# Substitutions in a helical minibinder against a SiaC family protein

The starting design was a 64-residue minibinder that laid its first helix against the target, a SiaC family regulatory phosphoprotein domain-containing protein from Synechococcales.

Target sequence: MMKPPERLSDSPSVSPSSTTTSDLNLAPTSSSPYVRGDWQMGRLSMAGESYPENAHELFDQVISWVCAYLNETSKPLDVELQLAYLNTSSVRGMIEIFDAIQEASDGGRELTVTWLWDEGNHRSLEMGEEFKEDYTFPFDIRMV

Starting binder sequence: NEEVIEEIQFTKFKIVRLMWKYKKEKAKENPDEEELEEIVEEIEKLLDILVELIKLYIYLVLNQ

Co-folded model of the target and the binder:
């Protein structure tokens, strides 16, 4: 987990006492998912399709939030993902997130990922199954 | 066709995952060379599939 924490040069933000300034909130667009990082609850949620022109811009925010949460708290992290489609740059972003989760899990942090796939979207199911094979932390796949 | 596009996209997804799996294994102090070879072989199979899907997509577009 701590592997890229120094690399998160953008993590200079001091976490204020307000949950709003510690939270991550990205509204969905036609090409990017809704994202919510809830600092108080220890929950990251992402939902929708992801094929942004600049996936780096999107996923750096998410990974910065995840790493800050894991570095600054000792609390569990619950990740809930309902991703209908990921372009190749978004797949890379998800791998970086999952790698950070795996590192923290190896260090003893309680972490769960729930991959939600819509009935009829078998490609999303297959993506979840492929990701799950690469990791050892709890990774639950559920139809919704 | 949308179904062929979805297959292209999923094939690309599998290739990207394997590329990262290769990079992580290669970065280990003592990489498993047999696993690295297996990953490359699988990527090569997926590239062949991707080429055929792209040919099919082009055929379908040209014959609409």
């Amino acid at each position: 987990m701590m592997k890229p924490p120094e690399r998160l040069s953008d993590s200079p933000s001091v976490s204020p006492s307000s949950t709003t300034t510690s939270d991550l909130n990205l509204a969905p667009t036609s090409s990017s998912p809704y994202v919510r990082g809830d600092w108080q609850m220890g929950r990251l949620s992402m939902a929708g399709e992801s094929y942004p022109e600049n996936a780096h811009e999107l996923f750096d925010q998410v990974i910065s939030w995840v790493c800050a949460y894991l570095n600054e708290t000792s609390k569990p992290l619950d990740v809930e993902l309902q991703l209908a489609y990921l372009n190749t740059s978004s797949v890379r972003g998800m791998i970086e997130i999952f790698d950070a989760i795996q590192e923290a899990s190896d260090g003893g942090r309680e972490l769960t990922v729930t991959w939600l796939w819509d009935e009829g979207n078998h490609r999303s199911l297959e993506m979840g199954e492929e990701f799950k094979e690469d990791y050892t932390f709890p990774f639950d796949i559920r139809m919704v | 066709n949308e179904e062929v596009i979805e297959e292209i996209q999923f094939t690309k997804f599998k290739i990207v995952r394997l590329m990262w799996k290769y990079k992580k294994e290669k970065a280990k102090e003592n990489p498993d060379e047999e696993e690295l070879e297996e990953i490359v072989e699988e990527i090569e199979k997926l590239l062949d599939i991707l080429v055929e899907l792209i040919k099919l997509y082009i055929y379908l577009v040209l014959n609409q």

At the center of the interface, binder F13 and V16 met a largely nonpolar patch around target V91. Around them, binder E7, R17 and K24 formed salt bridges. Throughout, residues numbered 85 and above belong to the target, and all substitutions are in the binder. Nothing was measured in a laboratory: every structure and every effect came from computational prediction.

## 1. F10Y, K12Y, K14Q and K24R

Of the four residues replaced, F10 had rested against target R123, E126 and M127, K12 had grazed T88, K14 had lacked a steady partner, and K24 had paired with D99. Predicted binding was far weaker than for the starting design, which remained the baseline. The variant could not be placed reliably on the target, and no single substitution could be blamed.

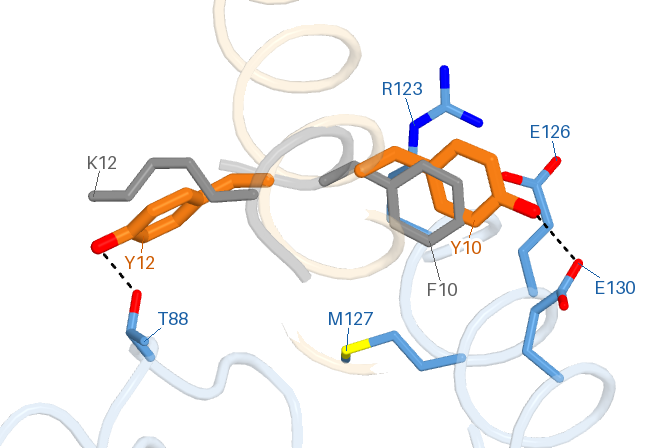
F10Y and K12Y, with old side chains in gray, new ones in orange, and target T88, R123, E126, M127 and E130 in blue. In every panel, a dashed line is a polar contact in that particular model; the text counts only contacts that most of the models share.

## 2. F10Y, K12M, V16A and R17E

This variant again altered F10 and K12, along with V16, which had touched target T88 and V91, and R17, which had formed salt bridges with E130 and D134. The combination greatly weakened predicted binding. No dependable pose emerged. A glutamate facing two target carboxylates was a plausible cause, although its effect was not isolated.

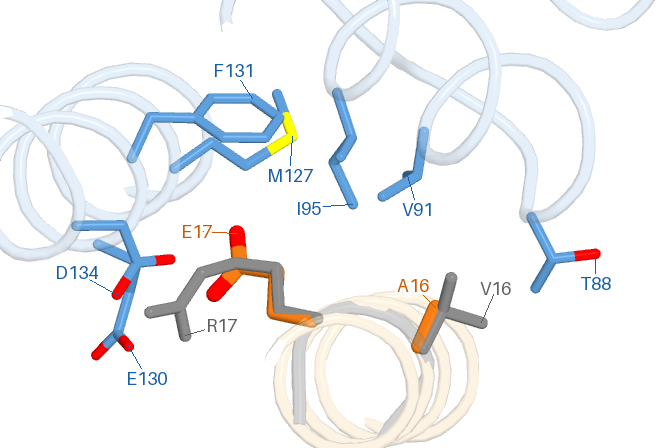
R17E and V16A laid onto the earlier design's pose, near target T88, V91, E130 and D134.

## 3. F13V

Valine replaced a ring that had nestled among target V91, M127, E130 and F131. Predicted binding was about the same, and F13 stayed. V13 touched N87, T88 and V91, while binder V16 lost its contact with V91. New salt bridges joined binder E6 to target R123 and binder K14 to E126 and E130, perhaps compensating for the missing ring.

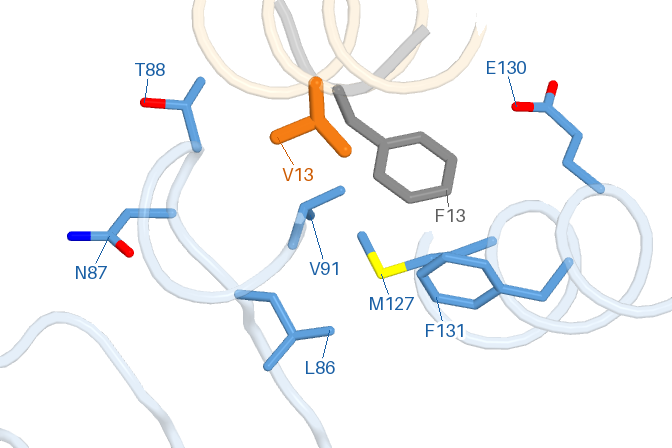
F13V among target N87, T88, V91, M127, E130 and F131.

## 4. W20S

The bulky W20, which had lain against target R92 and I95, became serine. Predicted binding was stronger, and this variant became the baseline. S20 touched only I95. Binder F10 also lost its contact with M127, and R17 its hydrogen bond to the E130 backbone. These losses did not explain the gain, though a small side chain may have let the helix settle more comfortably.

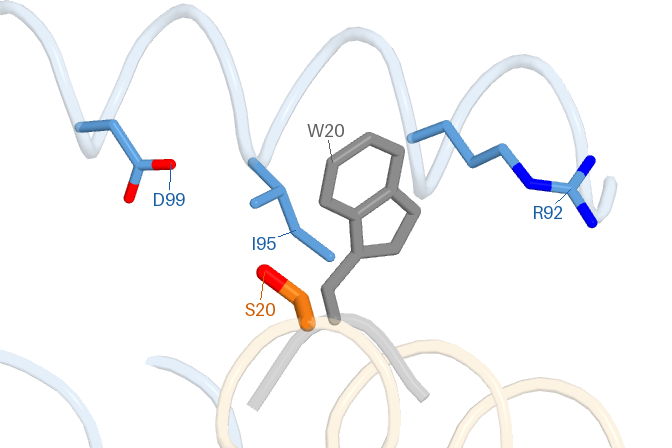
W20S beside target R92, I95 and D99.

## 5. E7D

E7, the salt-bridge partner of target R123, was shortened by one methylene group. This left predicted binding essentially unchanged, and the baseline kept E7. Aspartate still reached R123, and binder K12 settled against T88. The charge seemed to matter more here than the exact length.

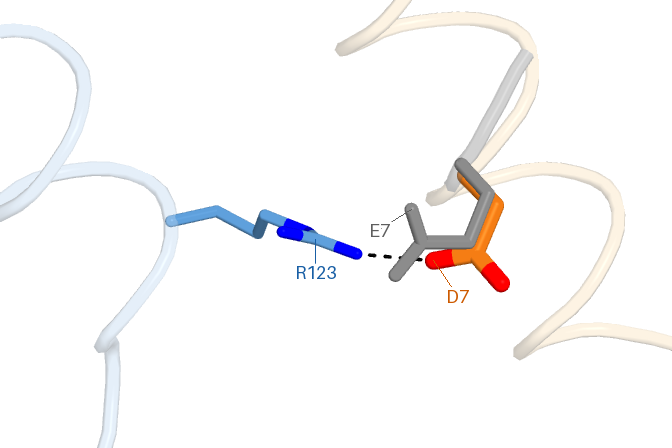
E7D opposite target R123.

## 6. S20R

Arginine took the place of the serine touching target I95. The variant was predicted to bind more weakly and was set aside. R20 kept the I95 contact and even added a salt bridge to D99, so the contacts alone did not account for the decline. Since serine outperformed both tryptophan and arginine, the position appeared to favor a small residue.

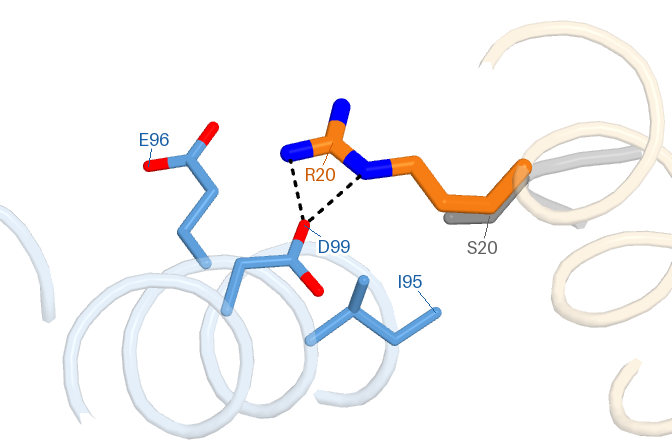
S20R near target I95, E96 and D99.

## 7. K21R

K21, which had only brushed target D134, was exchanged for arginine. There was no appreciable change in predicted binding, and lysine was retained. R21 leaned on D134 and formed a salt bridge with it, while binder R17 regained its hydrogen bond to the E130 backbone. The new ion pair may have added little because R17 already engaged D134.

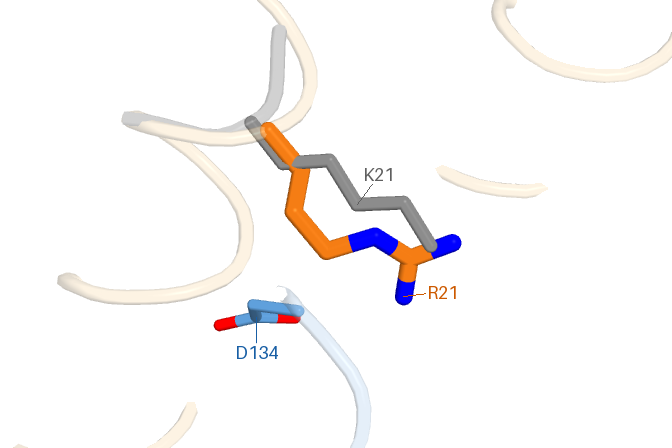
K21R next to target D134.

## 8. K21H

The same lysine, in glancing contact with target D134, next became histidine. Predicted binding again held level, leaving the baseline as it was. H21 lay against D134 and hydrogen-bonded to it. With three different side chains serving about equally, position 21 looked like a tolerant site.

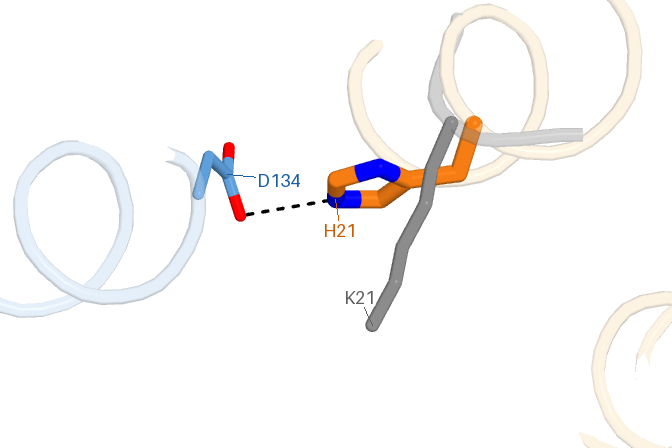
K21H next to target D134.

## 9. K24H

Histidine replaced the lysine that had formed a salt bridge with target D99. Weaker predicted binding followed, so K24 stayed. H24 still reached D99, but through a hydrogen bond. Histidine is mostly uncharged at neutral pH, and it probably could not match the attraction between lysine and a carboxylate.

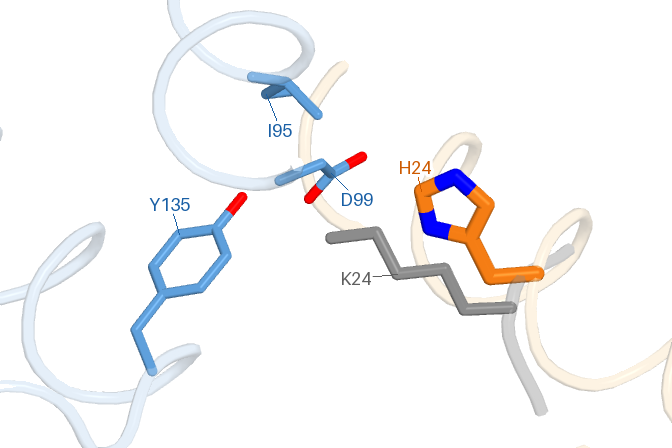
K24H with target I95, D99 and Y135.

## 10. K24Y

Here the lysine paired with target D99 gave way to tyrosine. Predicted binding became far weaker, and the substitution was dropped. With no reliable placement of the binder, new contacts could not be assigned. Losing the positive charge while adding a large, rigid ring was a likely explanation.

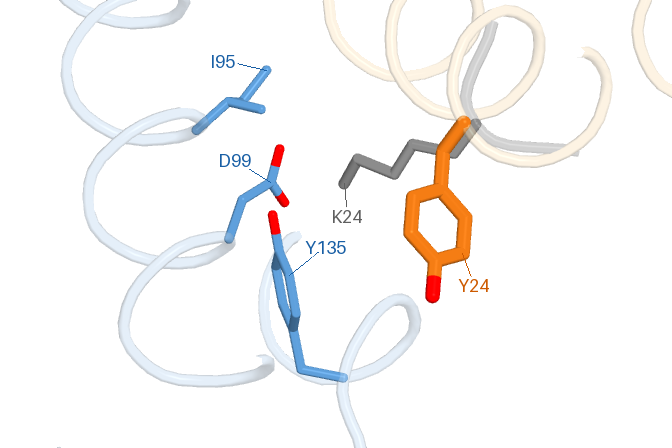
K24Y with target I95, D99 and Y135.

## 11. F10K and F13K

Lysines replaced F10, which had lain along target R123 and E126, and F13, which had contacted V91, M127, E130 and F131. The pair made predicted binding much weaker, and both rings were kept. The variant had no well-defined pose. Given that valine had been tolerated at position 13, the trouble may have been a charge on the nonpolar patch, a lysine beside positive R123, or the loss of both rings together.

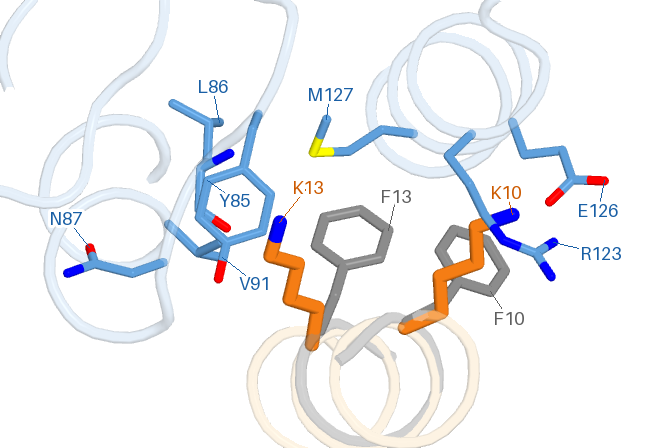
F13K and F10K laid onto the earlier design's pose, near target Y85, V91, R123, E126 and M127.

## 12. K24D

This substitution reversed the charge of the lysine that had bridged to target D99. Binding was predicted to be far weaker, and the baseline stood. D24 sat close to D99, where the two negative charges presumably repelled each other. A new contact between binder K12 and T88 and a restored hydrogen bond from R17 to the E130 backbone were evidently too little to compensate.

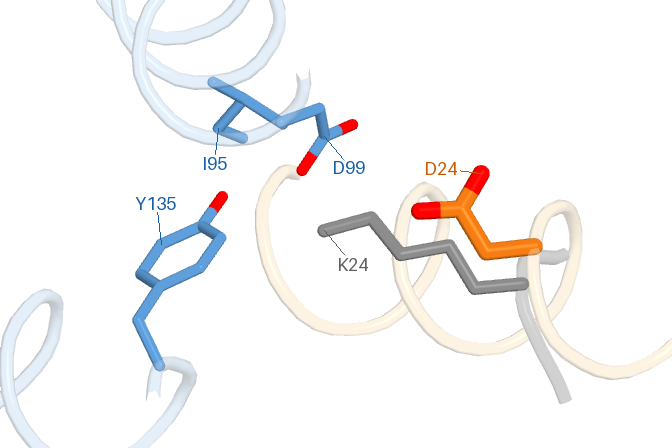
K24D with target I95, D99 and Y135.

## 13. K12E and K14M

Two lysines at the fringe of the interface were replaced: K12 had skimmed target T88, and K14 had just reached E130. Predicted binding strengthened, and both substitutions joined W20S in the baseline. E12 still made only slight contact with T88, whereas M14 packed against E130, and binder V16 gained a contact with R92. Methionine may have covered the nonpolar stem of the glutamate, but the credit could not be divided between the two changes.

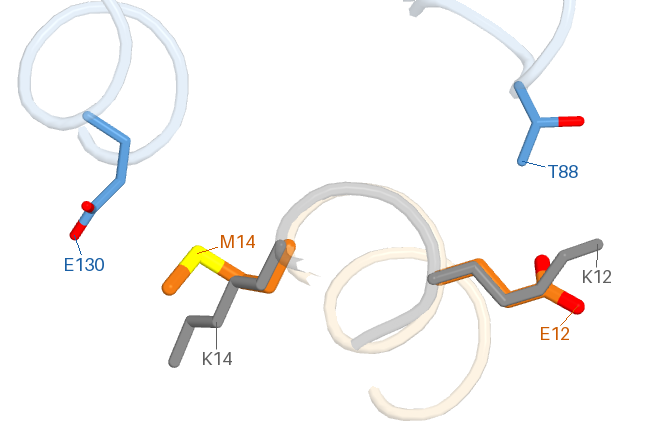
K14M and K12E with target E130 and T88.

## 14. Q9M and M14H

Before these substitutions, Q9 had rested on target Y85 and M14 on E130. The result was weaker predicted binding, and neither was carried forward. Both new side chains kept the same partners, while binder R17 gained a contact with F131 and K21 no longer lay against D134. These small shifts gave no clear explanation, and either substitution could have been responsible.

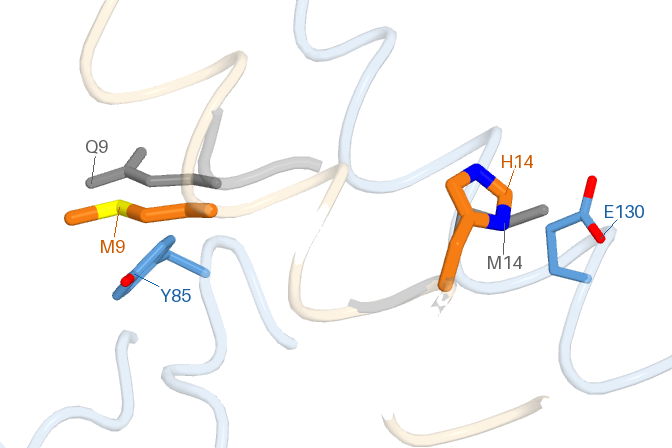
Q9M and M14H with target Y85 and E130.

## 15. I39L

I39, in the binder's second helix and without steady target contact, became its isomer leucine. The variant showed stronger predicted binding and became the baseline. L39 had no steady partner on the target either, so contacts did not explain the gain. Leucine favors helices more than the beta-branched isoleucine does, and it may have steadied the fold behind the binding helix.

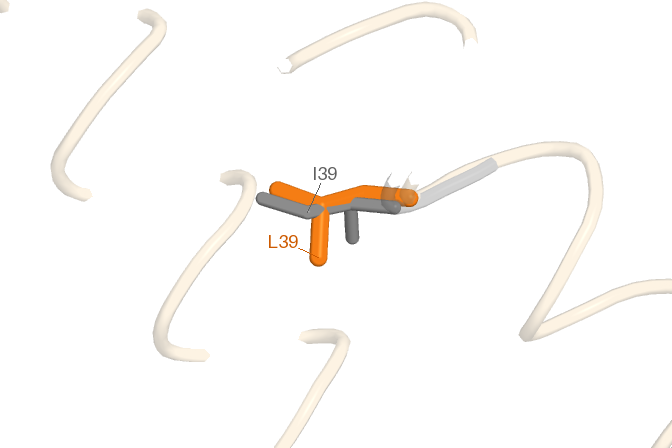
I39L, with no target residue close enough to be drawn.

## 16. E7D, E12Q, E33Y and E42Q

Four glutamates changed together. E7 had paired with target R123 and E12 had grazed T88, while E33 and E42, in the second helix, had made no lasting target contact. Predicted binding stayed about where it was, and none of the changes was adopted. D7 preserved the salt bridge, and Q12 rested more fully on T88, with no apparent net benefit.

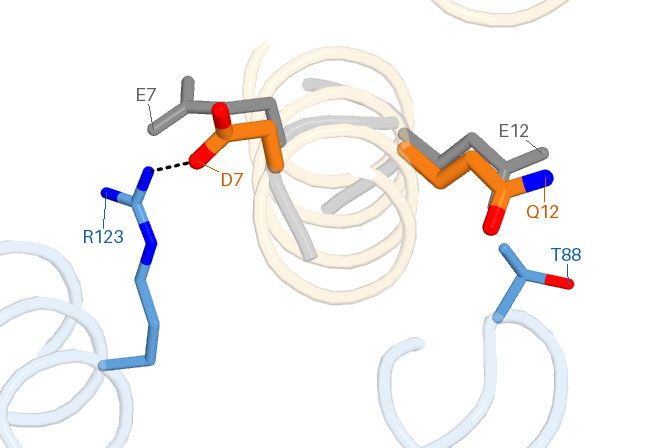
E7D and E12Q with target R123 and T88.

## 17. E7D, E38S, L46N and I49K

The partner of target R123 was again shortened, this time alongside changes to three second-helix residues that had no steady target contact. Together they gave stronger predicted binding, and all four entered the baseline. D7 held the salt bridge, and the other three still did not engage the target. E7D alone had been neutral on an earlier baseline, which hinted at an indirect effect of the second helix, but the contacts revealed no cause.

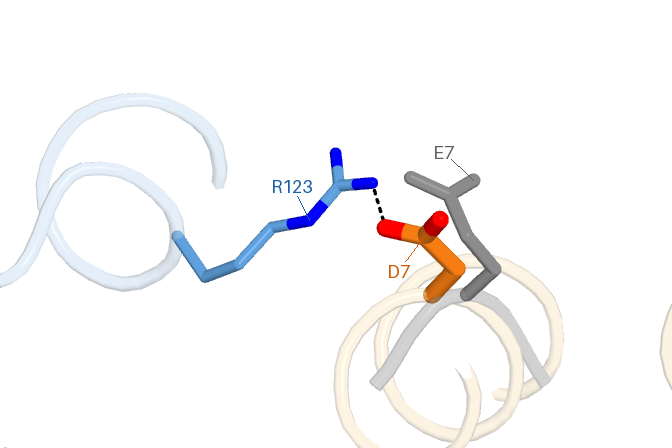
E7D facing target R123.

## 18. R17K

Lysine replaced R17, which by now lay against target E130 and D134, formed salt bridges with both and with E133, and hydrogen-bonded to the E130 backbone. Predicted binding weakened, so arginine stayed. K17 still touched E130 and bridged to E130 and D134, but it lost the E133 bridge, the backbone bond and the packing against D134. A single ammonium group apparently could not serve as many partners as the broad guanidinium group.

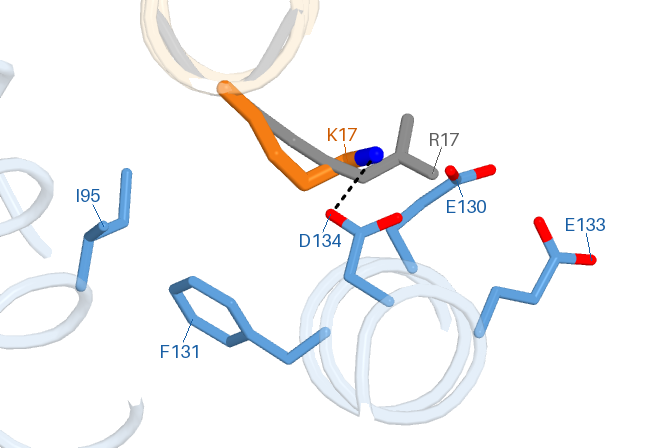
R17K near target E130, F131, E133 and D134.

## 19. R17T

The same arginine, held among target E130, E133 and D134, was changed to threonine. This too was predicted to bind more weakly than the baseline. T17 made no salt bridges and only brushed V91, I95 and F131. A short, neutral side chain probably lacked both the reach and the charge to engage the acidic cluster.

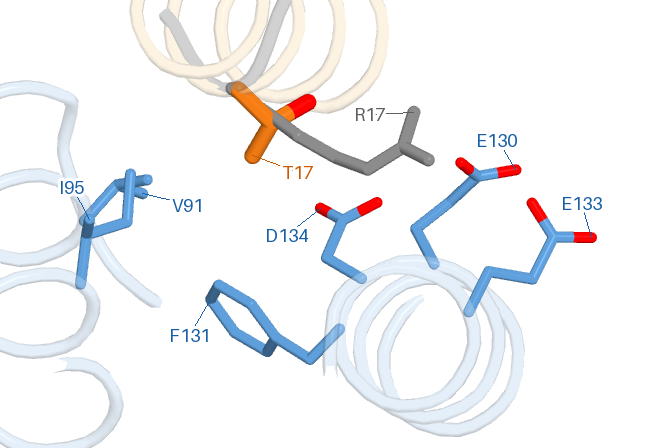
R17T near target V91, I95, E130, F131, E133 and D134.

## The final design and what the target favored

The best design was variant 17, which carried E7D, K12E, K14M, W20S, E38S, I39L, L46N and I49K. Its predicted binding was far stronger than that of the starting design, and its interface was modelled with confidence.

Final binder sequence: NEEVIEDIQFTEFMIVRLMSKYKKEKAKENPDEEELESLVEEIEKNLDKLVELIKLYIYLVLNQ

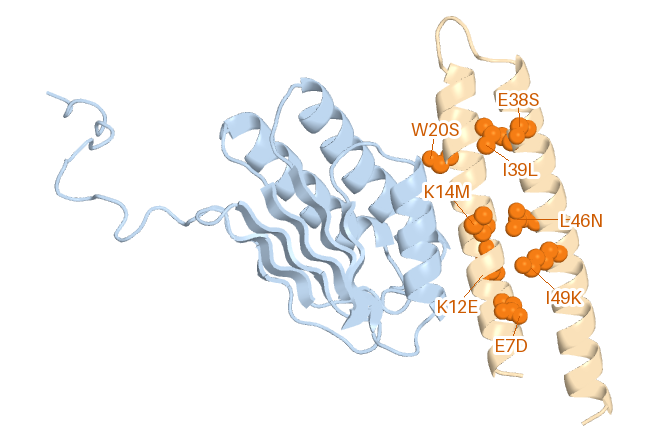
The whole final complex, with the target in pale blue, the binder in pale orange, and side chains that differ from the start as orange spheres.

The predictions favored one helical face with a nonpolar center and complementary charges around it. In the center, binder F10 lay along target R123 and E126, F13 covered V91, M127, E130 and F131, and V16 met T88 and V91. Valine was tolerated at position 13. Binder Q9 on target Y85 and M14 on E130 extended the packing, though neither was tested alone, and a small serine did best at position 20, over I95.

Among the charges, the clearest preferences were arginine at binder position 17, facing target E130, E133 and D134, and lysine at 24, facing D99. Either acidic residue served at position 7 opposite R123, and position 21 accepted lysine, arginine or histidine. The second helix also mattered, despite making no steady target contact.

The predictions argued against bulky residues at position 20, lysine or threonine at 17, acidic or aromatic residues at 24, and lysines in place of both central phenylalanines. Nor did they reward contacts for their own sake: added salt bridges at positions 20 and 21 brought no gain in predicted binding.